# Shaping a nanobody against KhpA

The nanobody covers a largely helical surface of KhpA, an RNA-binding protein from Chloroflexota, where hydrophobic side chains lie among charged residues and adjoining loops.

Target: MAETSDRNEEDTRDFSDEDGSPVDAMREMIEYIARALASNPDNVSVTDEGDGDHIFLRLSVDDEDKGKVIGRNGRVAQSMRSLLRVAAVKTDTRVSLEID

Starting nanobody: QVQLQESGGGLVQAGGSLRLSCAASGNLSNILLIGWYRQAPGKERELVAGILVKRTIIYADSVKGRFTISRDNAKNTVYLQMNSLKPEDTAVYYCAVTKLSIDGGRPLDTYWGQGTQVTVSS

A model of the two together, with the target as the first chain:
Amino acid sequence: MAETSDRNEEDTRDFSDEDGSPVDAMREMIEYIARALASNPDNVSVTDEGDGDHIFLRLSVDDEDKGKVIGRNGRVAQSMRSLLRVAAVKTDTRVSLEID
Amino acid sequence: QVQLQESGGGLVQAGGSLRLSCAASGNLSNILLIGWYRQAPGKERELVAGILVKRTIIYADSVKGRFTISRDNAKNTVYLQMNSLKPEDTAVYYCAVTKLSIDGGRPLDTYWGQGTQVTVSS
Repeated sequence: MAETSDRNEEDTRDFSDEDGSPVDAMREMIEYIARALASNPDNVSVTDEGDGDHIFLRLSVDDEDKGKVIGRNGRVAQSMRSLLRVAAVKTDTRVSLEID
Repeated sequence: QVQLQESGGGLVQAGGSLRLSCAASGNLSNILLIGWYRQAPGKERELVAGILVKRTIIYADSVKGRFTISRDNAKNTVYLQMNSLKPEDTAVYYCAVTKLSIDGGRPLDTYWGQGTQVTVSS
């Protein structure tokens, strides 16, 4: 990759050092969303399982927070599933989200 | 509300390089994904490169090793460096931000730039 001396204000260094797997990125997105919505963010957890062809994400929250992460008419859950589909496009990986 | 201004597209010969820029302004809190999508004629819009909330970078397989996404946090600008361009990279390229919003009836929303044409001739 060619660098130019004219890019003195560009901050590119950190992204290359934090290369993560698509599964980690998906888990982090769901954790972030759920923690932002939950009354008890410390009890939010997301686990992943499955193999390279099919990834299952399991979101766990306190009972009082379940409605917040599902949302009215399931809109929050559907939005999370849509974002996961975008994140999975590069690998042809199937991703499922279950909310306990 | 997020405003996105793209620049850097154009016509280039196969094997050449281009650098796209996307300046973001407005309410930039709670960003979950910022990056670049492309849409070729007759095809669906697809994510090309993105930066997730914890700085995780993802790339479409077709551009891995040739494209590099980066950002300048001081300028709220995201870049896409495109090297070793091929005719199949020809598309309209869009900068996009997906963020968490608590004010709308929708918890996630995606804001799009106007798009910039990239044309790679053989």

All structures are computed, and every verdict on binding is a prediction drawn from a modelled interface. Numbering runs sequentially along each chain, without an antibody scheme. Edited residues belong to the binder, and the partners they touch to the target.

## Trial 1: L32Q/I58E/L100H

Binder L32 in CDR1 packs against target Y32 and I33, while I58 grazes A25 and A87, and L100 grazes I33 and A36. The predicted effect is much weaker binding than the starting design's. No reliable pose emerges, perhaps because polar groups now face hydrophobic partners.

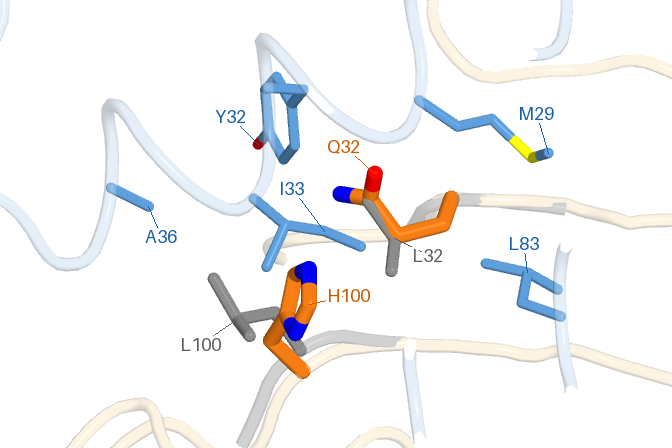
L100H and L32Q overlaid on the earlier pose near target Y32, I33 and A36, with old side chains gray, new ones orange and target residues blue. Here and below, any dashes link polar atoms that lie close in one sampled model; the text goes by what most predictions agree on, which may be fewer bonds.

## Trial 2: G105K

G105 in CDR3 brushes target R75. Given G105K, the variant is expected to fall far short of the current lead. Its placement is uncertain, but repulsion between lysine and R75 is plausible.

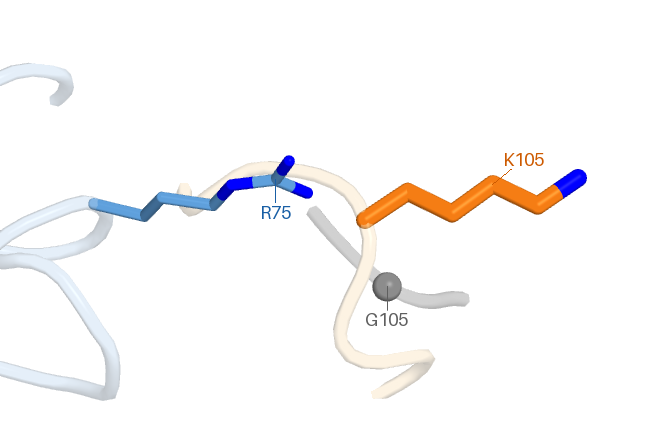
G105K overlaid on the earlier pose beside target R75.

## Trial 3: K54Y/Y59W/T98W

K54 and Y59 in CDR2 lack steady partners, and T98 in CDR3 skims target L83. With these edits, the binder is predicted to underperform the current lead badly. Docking is unresolved; the larger rings may crowd the interface.

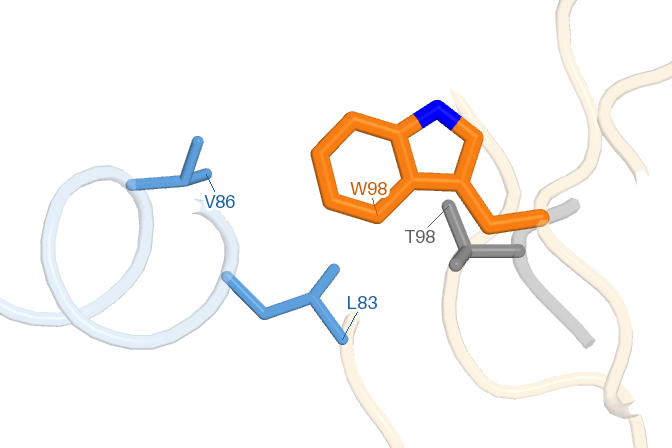
T98W near target L83 and V86.

## Trial 4: N30I/L32M/Y59S

N30 lightly touches target Y32, L32 rests on Y32 and I33, and Y59 has no regular partner. These edits are predicted to weaken binding sharply. Without a trustworthy pose, the contacts cannot say why.

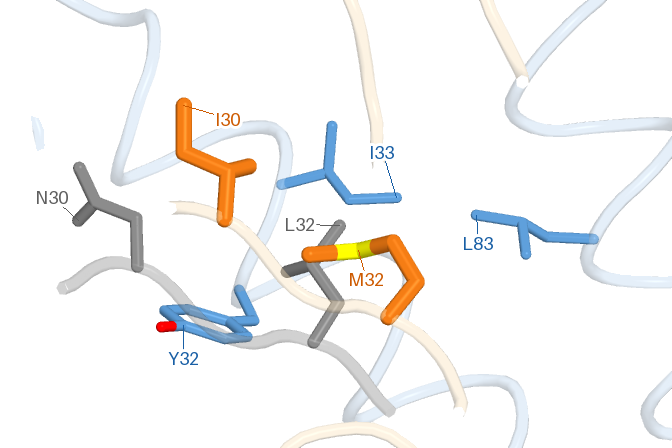
L32M and N30I near target Y32, I33 and L83.

## Trial 5: L108S

L108 in CDR3 lies against target I33, S79 and L83. Set against the current lead, the variant's predicted binding is far inferior. No dependable complex forms in the model, suggesting that small, polar serine cannot replace this hydrophobic anchor.

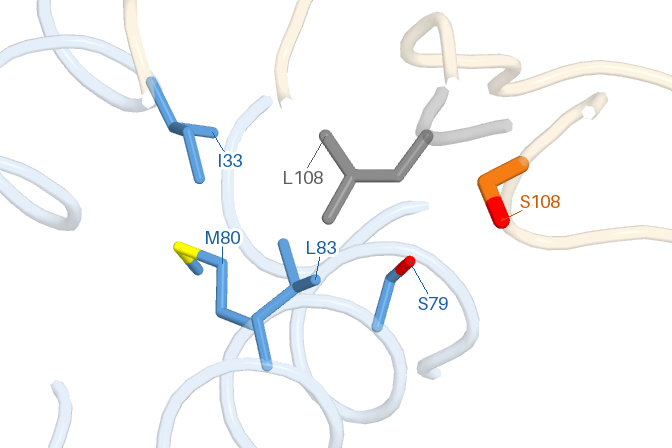
L108S near target I33, S79, M80 and L83.

## Trial 6: N30G/L52I/P107L

N30 grazes target Y32, L52 sits on A25 and M29, and P107 meets V76. Binding is predicted to be neither stronger nor weaker, so the current lead stays. In a shifted pose, G30 and I52 keep those partners, while L107 trades V76 for I33, L37 and S79. Binder I58 and L100 also settle in, yet the extra packing brings no net predicted gain.

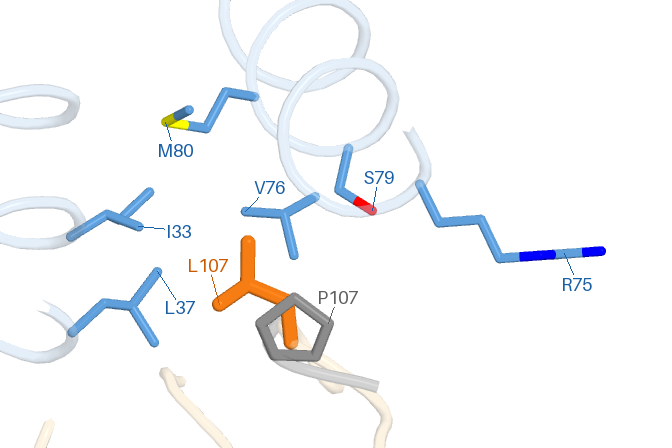
P107L near target I33, L37, V76 and S79.

## Trial 7: L32F/L52V/V53I/P107I

L32 contacts target Y32 and I33, L52 covers A25 and M29, V53 meets Y32, and P107 touches V76. The variant is expected to trail the current lead by a wide margin. It cannot be placed reliably; all the replacements are hydrophobic, so shape may be the problem.

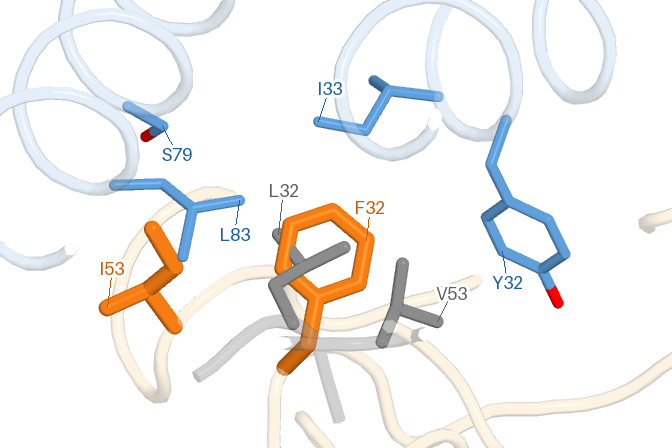
L32F and V53I near target Y32, I33 and L83.

## Trial 8: K54R/I58G/T98V/P107F

K54 has no steady partner, I58 skims target A25 and A87, T98 skims L83, and P107 rests on V76. With these edits, the binder is predicted to underperform the current lead. The pose is doubtful, leaving the cause open.

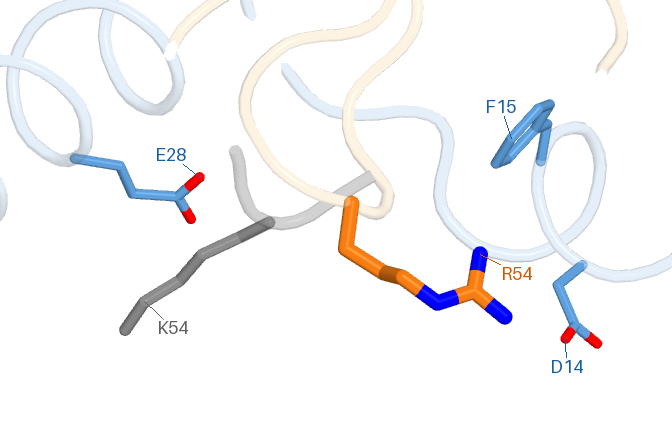
K54R overlaid on the earlier pose near target D14, F15 and E28.

## Trial 9: R106N

R106 in CDR3 makes no lasting target contact. R106N is predicted to strengthen binding greatly, and the variant becomes the current lead.

N106 has no steady partner either, so the effect seems indirect, perhaps through loop shape or charge. Binder N30, L33 and I58 now pack against target Y32, L83 and A87, respectively. Binder V53 leaves Y32, and T56 loses its hydrogen bond to E28.

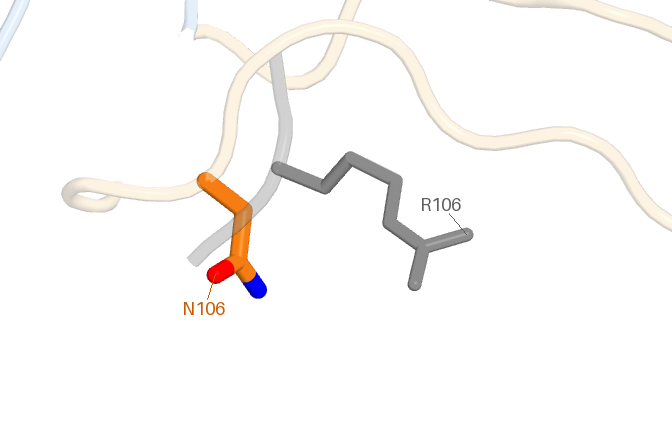
R106N, with no target residue close enough to draw.

## Trial 10: V53L/R55V/T98Q

V53 now rests on target M29 and T98 on L83, while R55 lies near the like-charged R13. Against the current lead, predicted binding is far inferior. No credible pose shows why removing that apparent repulsion, alongside the other edits, fails to help.

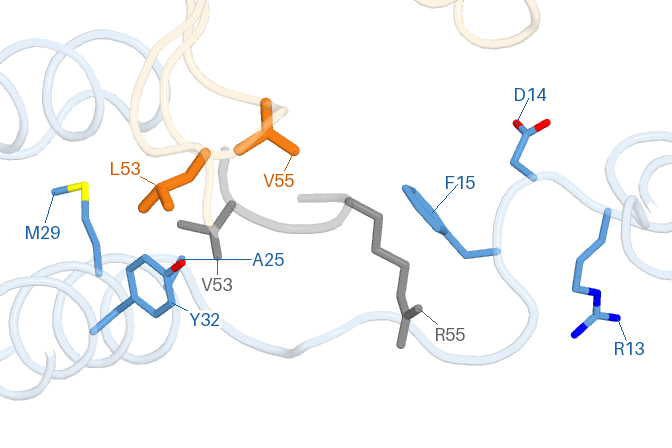
V53L and R55V near target R13, M29 and Y32.

## Trial 11: L33V

L33 in CDR1 presses against target L83. The predicted effect of L33V is much weaker binding. The shorter valine scarcely reaches L83, and the pose shifts: binder V53 regains target Y32, but N30 loses its packing and hydrogen bond there. Leucine's length probably helps seat the loop.

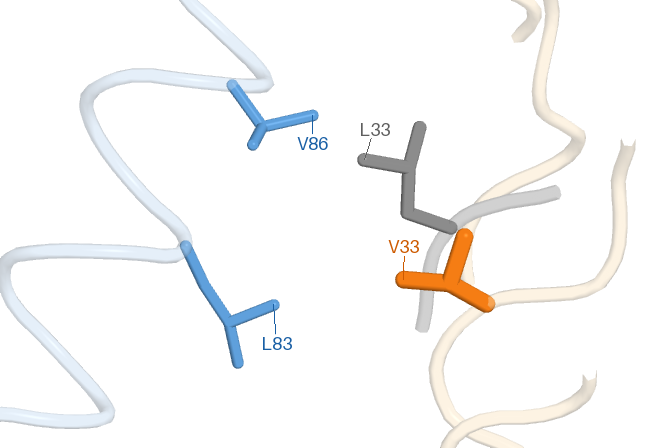
L33V near target L83 and V86.

## Trial 12: N30R/I102L/G104S

N30 packs against and hydrogen-bonds to target Y32; I102 and G104 in CDR3 lack steady partners. The variant is expected to surpass the current lead, and replaces it.

The pose shifts, with R30 lying against Y32 without the hydrogen bond, L102 brushing A36 and L37, and S104 remaining free. Arginine's long side chain may suit the aromatic ring, though no edit is isolated.

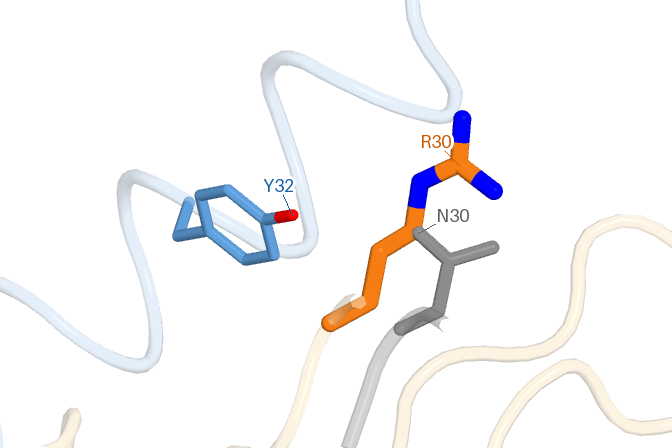
N30R beside target Y32.

## Trial 13: L52R/I58L/L108F

L52 now contacts target A25 and A87, I58 covers P22, A87 and V89, and L108 meets I33, S79 and M80. With these edits, the binder is predicted to do far worse than the current lead. Its position is unresolved; burying arginine or squeezing in phenylalanine could be costly.

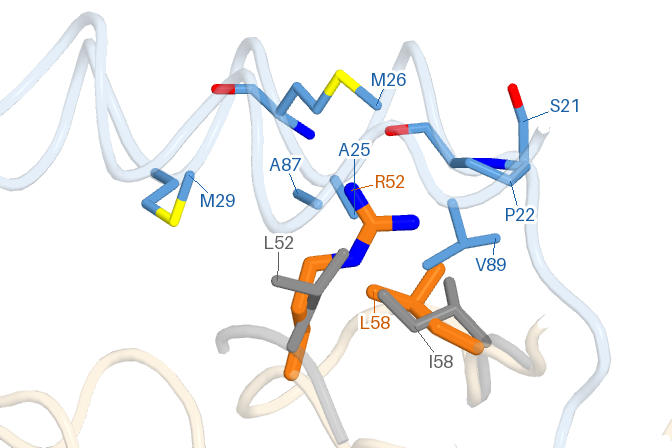
L52R and I58L overlaid on the earlier pose near target P22, A25, A87 and V89.

## Trial 14: K54L/S101N/L102I/G105D

K54 grazes target F15, L102 grazes A36 and L37, and S101 and G105 have no regular partners. These edits are predicted to strengthen binding and are carried forward.

In the shifted pose, the restored I102 packs against A36, while the other new residues make no steady contact. Reduced positive charge might help, consistent with G105K, but the contacts do not establish this.

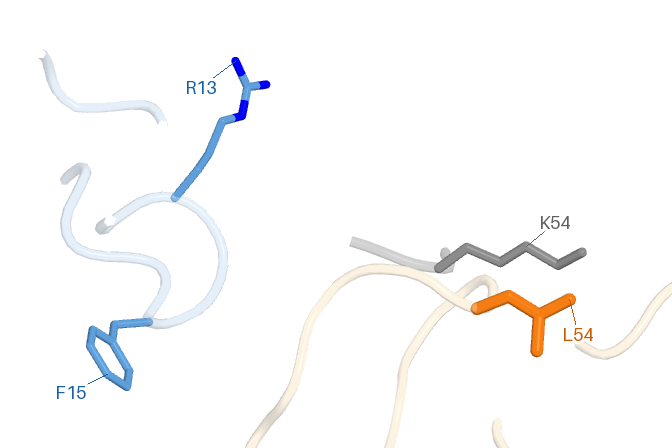
K54L near target R13 and F15.

## Trial 15: R55H/T56L/I57Y/L100F

R55 forms a salt bridge with target E28, T56 rests on A25, I57 brushes D14, and L100 meets I33. Compared with the current lead, predicted binding is far inferior.

H55 offers E28 only a hydrogen bond, L56 keeps A25, Y57 grazes F15, and F100 spreads across I33, A36 and L37. As the pose shifts, binder R30 loses target Y32, and binder L32 loses M29 and L83. Added bulk may displace CDR1, compounding the lost salt bridge.

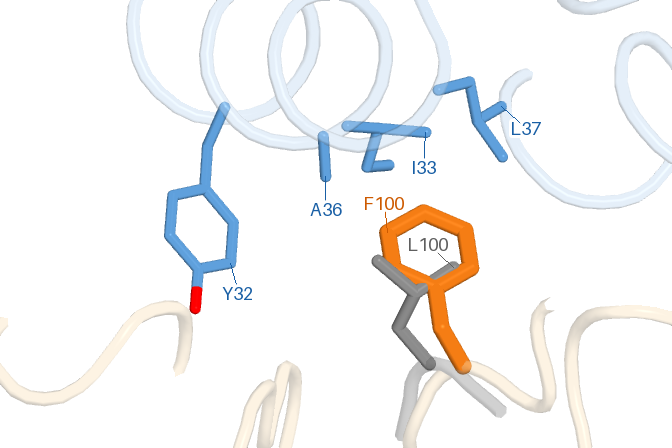
L100F near target Y32, I33, A36 and L37.

## Trial 16: L52I/V53M/L108I

L52 contacts target A25 and A87, V53 meets M29, and L108 touches I33, S79 and M80. Together, the edits are expected to make binding stronger, giving a new current lead.

I52 covers A25 and M29, M53 spans M29 and Y32, and I108 keeps I33 and S79. Binder I57 also settles onto target F15. Methionine's reach may help, but the credit belongs to the set.

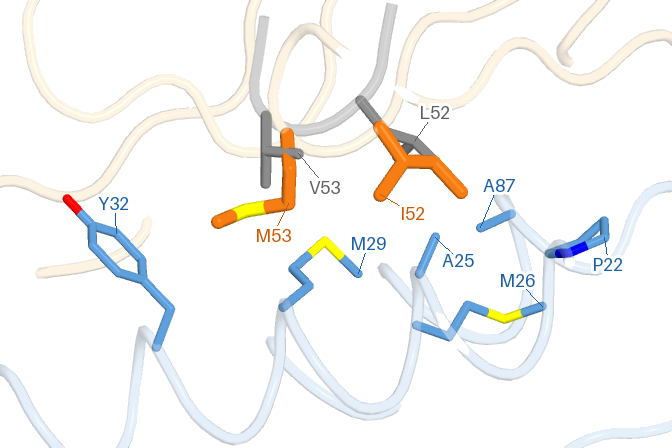
L52I and V53M near target A25, M29 and Y32.

## Trial 17: R30F/Y59M/I108P

R30 lies against target Y32, Y59 skims V89, and I108 contacts I33 and S79. The variant is expected to fall well short of the current lead. No convincing pose results; proline may distort CDR3 and give up packing.

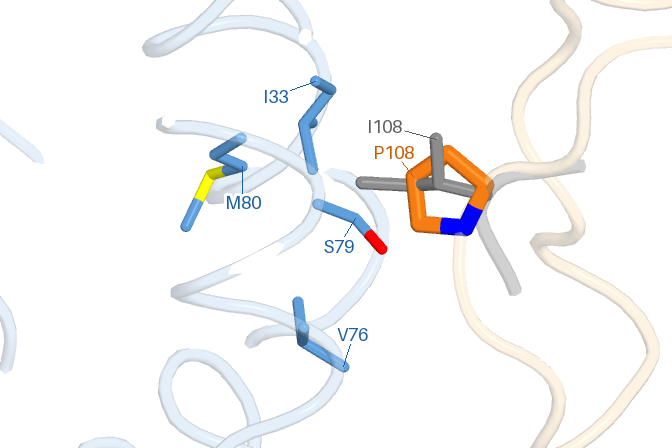
I108P overlaid on the earlier pose near target I33, S79 and M80.

## The resulting design

The best design comes from trial 16 and carries N30R/L52I/V53M/K54L/S101N/G104S/G105D/R106N/L108I. It is predicted to bind far better than the start, with a confidently modelled interface.

Final nanobody: QVQLQESGGGLVQAGGSLRLSCAASGNLSRILLIGWYRQAPGKERELVAGIIMLRTIIYADSVKGRFTISRDNAKNTVYLQMNSLKPEDTAVYYCAVTKLNIDSDNPIDTYWGQGTQVTVSS

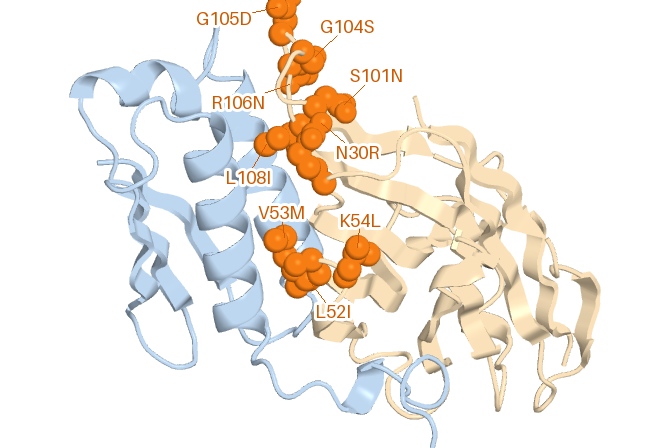
The final complex, with the target pale blue, the binder pale orange and side chains that differ from the start as orange spheres.

## What KhpA wants from a binder

The predictions favor closely fitted aliphatic side chains over target M29, Y32, I33 and L83, supplied by binder L32, L33, I52, M53, L100 and I108. Single edits argue most clearly for leucine's reach at binder position 33 and hydrophobic bulk at 108. Binder Y37, L47, I58 and P107 extend the packing to target V86, V89, A87 and V76.

At the edges, the favored design lays binder R30 against target Y32, pairs R55 with E28, and rests I57 on F15. In CDR3, the predictions prefer asparagine to arginine at 106 and disfavor lysine at 105. They also caution against polar groups in the hydrophobic core and added aromatic bulk, although that evidence comes mostly from combined edits.